Student: The target is the broad specificity phosphatase PhoE from Bacteroidota.

Target sequence: MIIKPIKNHLLFLAFAFLFTATSCKDEPEEPIISTFYLIRHAEKDRTNPENTDPELNQDGLNRALKWAEVFDPVELDAIYSTNYERTTMTAAPVSIKKEIEIEFYDPGAVDIDSFKETHKGQNVLIVGHSNTTPVFVNQLLGEDKYPQMEDDDNSSLFIVRYINDGTTDFVLKMD

Starting minibinder: DDDDDEKFMRRIKVFAKFLLRFFDYKKKKNDDDDDDGDHDDDDDESFKLAKDLFRILLRILMKRMRRRRR

All structures and effects on binding discussed here are computed predictions, not laboratory measurements.

What does A50W do to the binder?

Tutor: It scores far below the starting design, our first reference. Ala50, in the binder's second helix, only grazes the target's Leu65, and with tryptophan there the model finds no reliable way to dock the binder. The site probably lacks room for so large a ring.

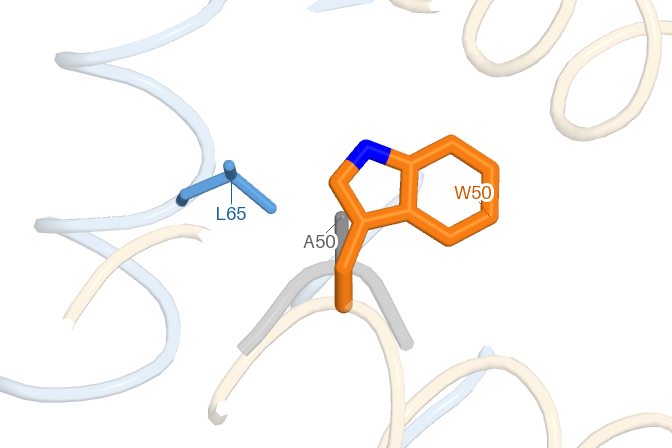
A50W beside the target's Leu65, with the old side chain in gray, the new one in orange and target residues in blue. In every panel, a dashed line is a polar contact in that particular model; a bond that most other predictions lack is treated as absent in the text.

Student: How does F8Y fare?

Tutor: It is predicted to be tolerated, with no real change. Either ring at this first-helix position just brushes the target's Glu101, so the added hydroxyl seems to matter little. The binder's Arg11 and Lys63 gain polar contacts with the target's Glu99, without evident benefit, and the reference stays.

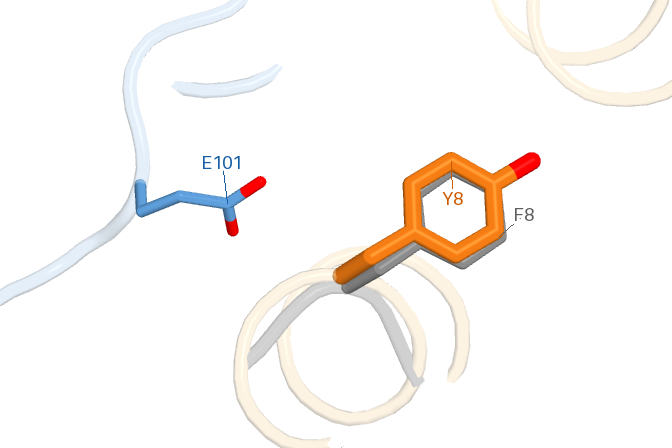
F8Y next to the target's Glu101.

Student: What about R21K?

Tutor: This variant scores level with the reference and is not kept. Like arginine, lysine in this part of the first helix forms a salt bridge with the target's Glu55 and leans against its Leu61. A positive charge on a long, flexible chain appears to be enough.

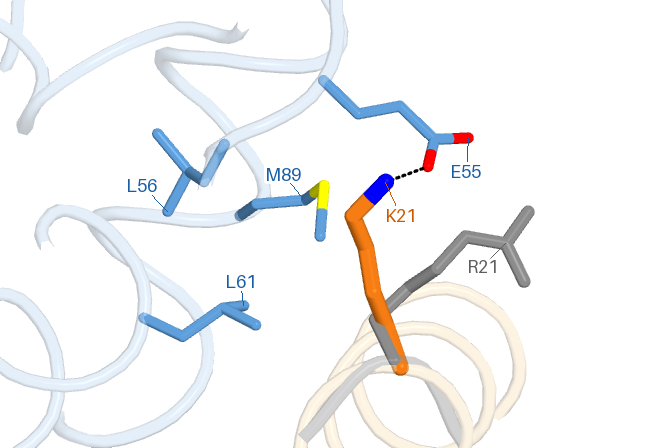
R21K with the target's Glu55, Leu56, Leu61 and Met89.

Student: And L57P, in the second helix?

Tutor: It is predicted to be severely damaging. The binder's Leu57 hardly reaches the target's Ile96, and proline actually makes fuller contact, so the contacts don't explain the drop. Proline lacks the backbone hydrogen needed for helical hydrogen bonding, and it may distort the helix.

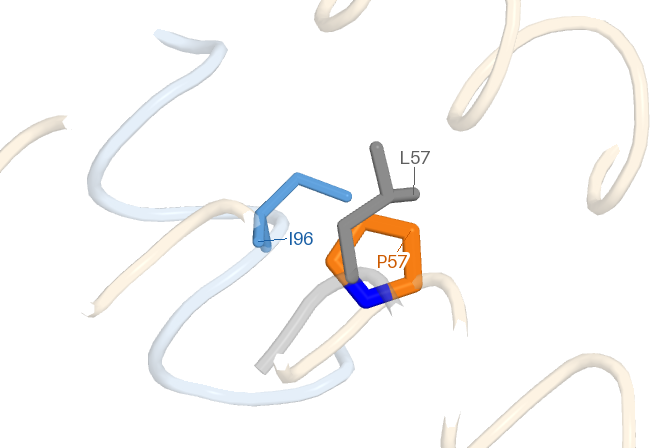
L57P beside the target's Ile96.

Student: What happens with K17Y/L53V?

Tutor: The pair scores far below the reference, and its placement on the target becomes uncertain. In the reference, the binder's Lys17 forms salt bridges with the target's Glu55 and Glu85, while its Leu53 rests against the target's Pro93 and Lys97. Tyrosine removes the charge, and valine is shorter and less suited to a helix. Either or both could be responsible.

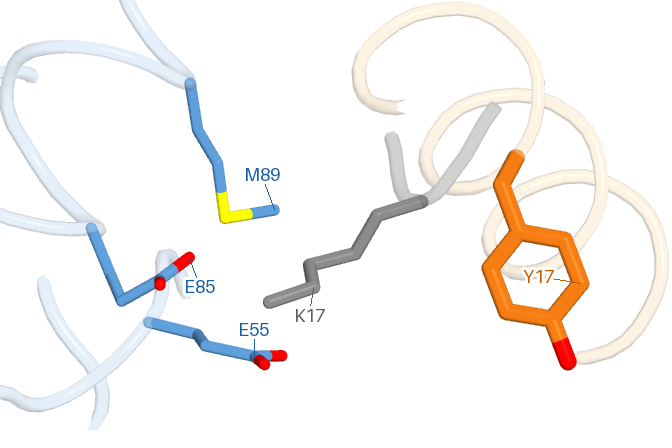
K17Y with the target's Glu55, Glu85 and Met89, the variant being laid onto the earlier design's pose.

Student: How does R11K/Y25P compare?

Tutor: It is expected to be a weaker binder. Lys11 keeps the arginine's salt bridge to the target's Glu101 and its contact with Ile96, but no longer reaches Ser95 or Glu99. Further along the binder's first helix, Pro25 gives up the tyrosine's contact with the target's Gln58 and may disturb the backbone. The two effects cannot be separated here.

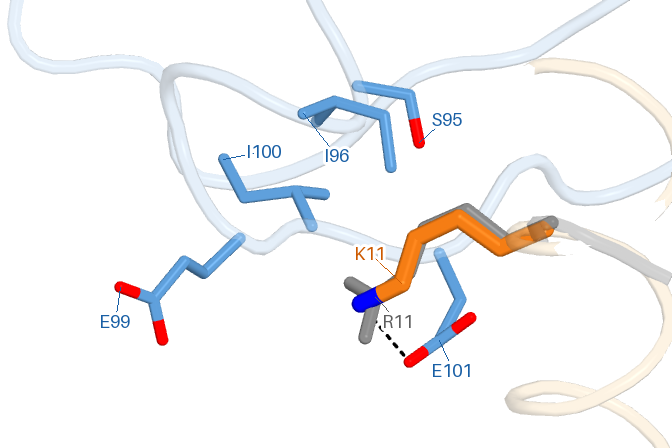
R11K among the target's Ser95, Ile96, Glu99 and Glu101.

Student: What is the prediction for L49W?

Tutor: It scores below the reference. Leu49, in the binder's second helix, lies against the target's Leu65 and Glu69, and tryptophan extends that reach to Ala68 and Lys97. However, the binder's Phe15 loses the target's Pro93. The larger ring may gain its own contacts at the expense of the fit nearby.

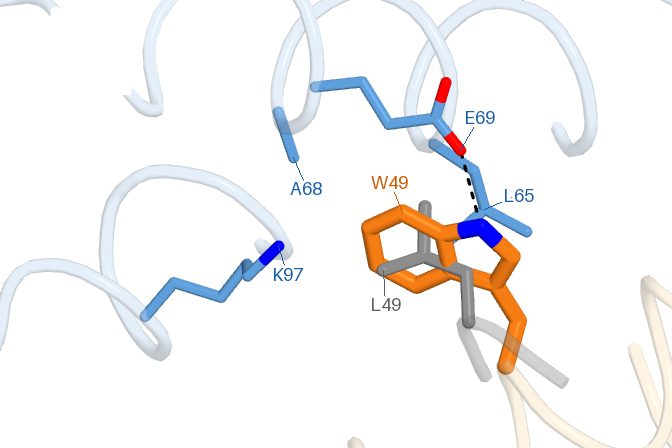
L49W with the target's Leu65, Ala68, Glu69 and Lys97.

Student: And L53F?

Tutor: That substitution is predicted to be damaging. Phenylalanine leaves the leucine's place against the target's Pro93 and Lys97 and meets Leu65 instead. The binder's Phe15 again loses Pro93, and new first-helix contacts with the target's Ala92 and Met89 do not compensate. Leucine's shape seems to suit this spot better.

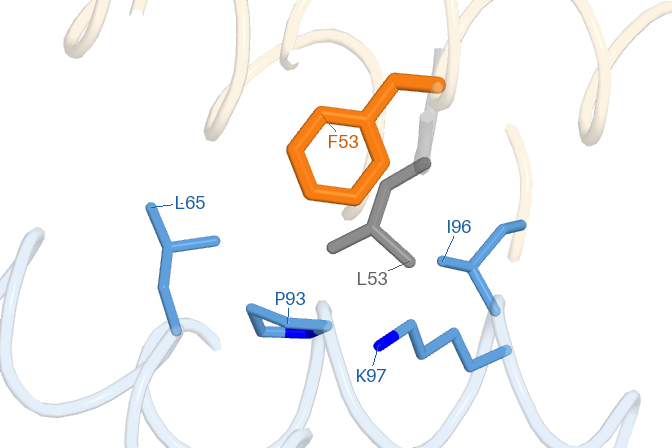
L53F with the target's Leu65, Pro93, Ile96 and Lys97.

Student: Where does R10Y/F18M land?

Tutor: It scores below the reference. Tyr10 touches the target's Thr88 and Phe104 but lacks the arginine's hydrogen bond to the backbone of Ile102. The binder's Phe18 spans a hydrophobic patch made of the target's Leu61, Ala64, Leu65, Met89 and Pro93, and methionine loses Ala64 and Leu65. Both changes give something up, so this variant alone cannot assign the cost.

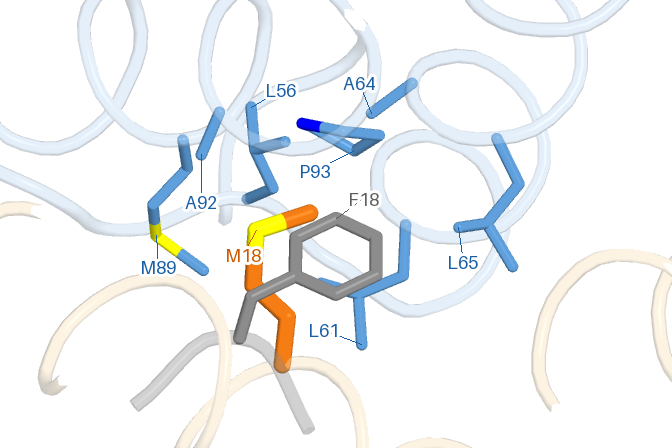
F18M facing the target's Leu61, Ala64, Leu65, Met89 and Pro93.

Student: What comes of K7Q/V14H?

Tutor: The variant is expected to be a weaker binder. Gln7 stays against the target's Glu101 but cannot form the lysine's salt bridge with Glu103. His14 keeps the valine's contact with the target's Thr88 and adds Ile102. Meanwhile the binder's Arg10 leaves the target's Ile102 and Phe104 and pairs with Glu101. Histidine may be crowding it, though the lost charge could also contribute.

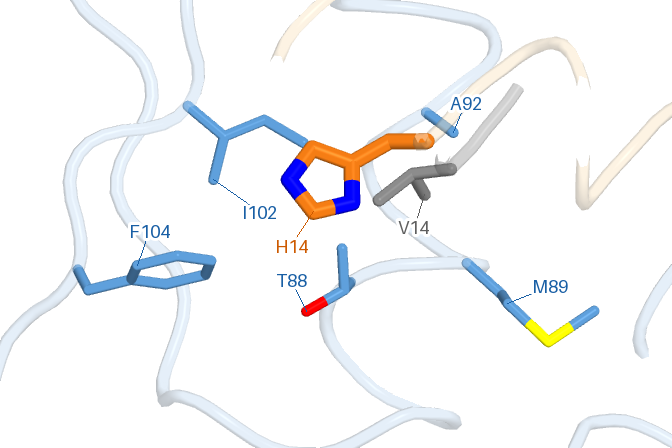
V14H near the target's Thr88, Ala92, Ile102 and Phe104.

Student: How about I60Y?

Tutor: It scores far below the reference. Ile60, late in the binder's second helix, sits against the target's Glu99, whereas the tyrosine variant has no dependable docked arrangement. A bulky, rigid ring may be hard to accommodate there, but there are no trustworthy new contacts to confirm this.

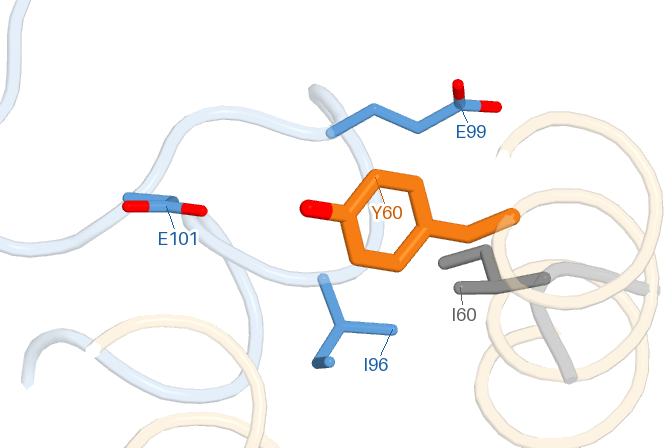
I60Y with the target's Ile96, Glu99 and Glu101.

Student: What does F18M do by itself?

Tutor: Alone, it is predicted to be severely damaging. Methionine again keeps the target's Leu61, Met89 and Pro93 while losing Ala64 and Leu65, and the binder's Arg10 loses its hydrogen bond to the target's Ile102. A slim chain apparently cannot cover the patch as a flat ring does. R10Y/F18M falls less far, so tyrosine may soften the loss in that pairing.

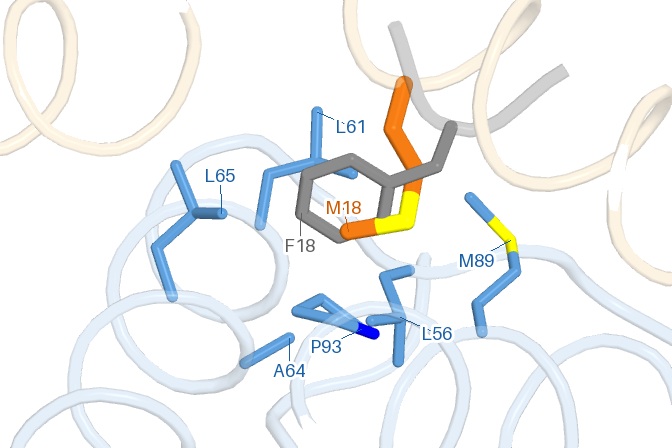
F18M with the target's Leu56, Leu61, Ala64, Leu65, Met89 and Pro93.

Student: And F18L/K63Q?

Tutor: This pair scores far below the reference, with no convincing placement on the target. The binder's Lys63 has only a glancing contact with the target's Glu99, while Phe18 covers the hydrophobic patch. Given the methionine result, losing the ring is the likelier cause, although leucine is not tested alone.

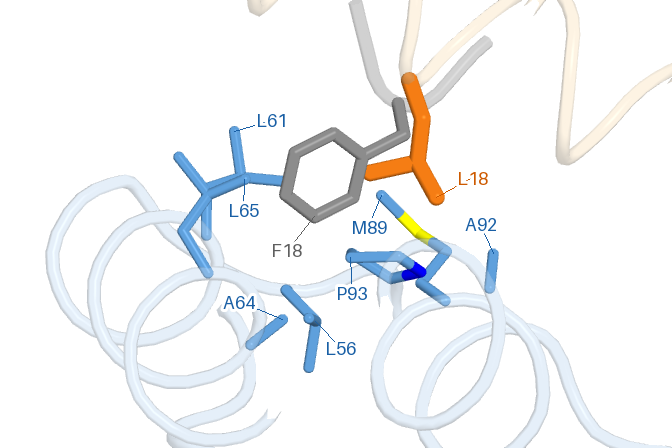
F18L facing the target's Leu61, Ala64, Leu65, Met89 and Pro93.

Student: What is the outcome for L57M?

Tutor: It is predicted to be advantageous and becomes the new reference. Methionine settles against the target's Ile96, which leucine scarcely reaches. The binder's Arg11 also gains a hydrogen bond to the backbone of the target's Glu99, and its Arg21 meets the target's Met89. Proline touches Ile96 too, so the benefit probably comes from making that contact with a flexible side chain that also suits a helix.

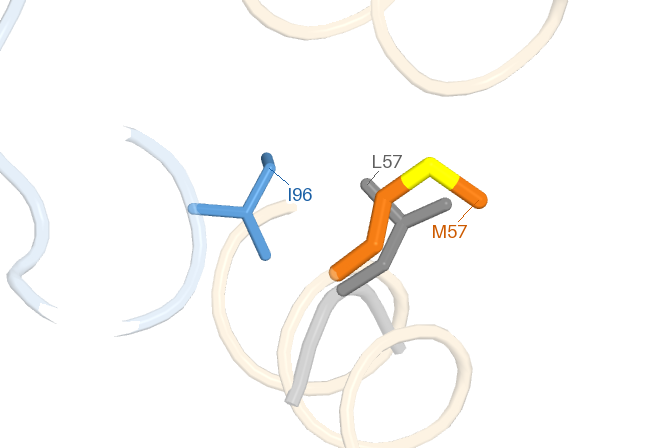
L57M beside the target's Ile96.

Student: What does Y25L/I60Q do on that background?

Tutor: It scores above the L57M reference and replaces it. Leu25 touches the target's Asn57, Gln58 and Leu61, just as tyrosine does in that design. Gln60 keeps the isoleucine's contact with the target's Glu99, adds Ile96 and hydrogen bonds to the Ile96 backbone. Elsewhere, the binder's Val14 and Phe18 gain the target's Ala92, and its Arg10 pairs with Glu101, while its Lys7 and Arg11 lose some polar contacts. Glutamine's hydrogen bond is a plausible source of the gain, but neither substitution is isolated.

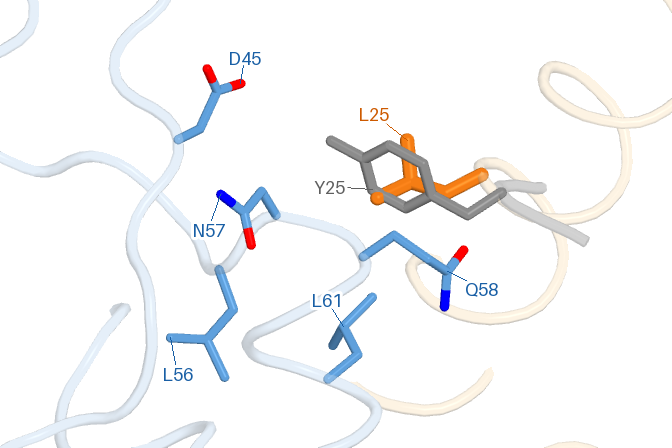
Y25L with the target's Asn57, Gln58 and Leu61.

Student: And L58N?

Tutor: It is predicted to be tolerated, scoring about the same, so the reference stands. Neither leucine nor asparagine at this second-helix position makes lasting contact with the target, which probably explains the indifference. The salt bridge to the target's Glu101 simply passes from the binder's Arg10 to its Arg11.

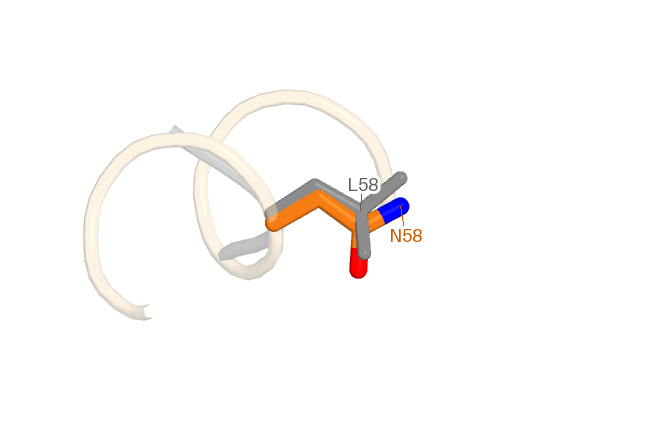
L58N, with no target residue close enough to be drawn.

Student: Which design comes out best overall?

Tutor: The one carrying Y25L/L57M/I60Q. It is expected to be a much stronger binder than the starting design, and its interface is predicted with confidence.

Final sequence: DDDDDEKFMRRIKVFAKFLLRFFDLKKKKNDDDDDDGDHDDDDDESFKLAKDLFRIMLRQLMKRMRRRRR

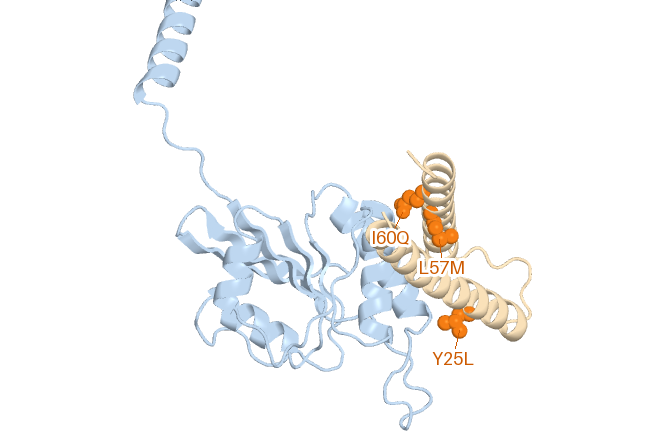
The whole final complex, with the target in pale blue, the binder in pale orange and side chains that differ from the start as orange spheres.

Student: So what does this target want from a binder?

Tutor: The predictions favor a hydrophobic center built around the binder's Phe18, whose ring covers the target's Leu61, Ala64, Leu65, Met89, Ala92 and Pro93. The binder's Val14, Phe15 and Phe22 extend that surface. On the second helix, they favor modest side chains: leucine at 49, alanine at 50 and leucine at 53, facing the target's Leu65 and Pro93. Near the target's Ile96, they favor methionine at binder position 57 and glutamine at 60, the latter supported only together with leucine at 25.

Around this center, the best model pairs positive charges with the target's acidic residues: binder Arg10 with Glu101, binder Lys17 with Glu85, and binder Arg21 with Asp45 and Glu55. Lysine also serves at 21 in the starting design, and positions 8 and 58 accept the substitutions tried.

The predictions argue against removing the ring at 18, placing large aromatics at 49, 50, 53 or 60, and putting proline within a helix, most clearly at 57. Added contacts are favored when they seem to leave the helix and the surrounding fit intact.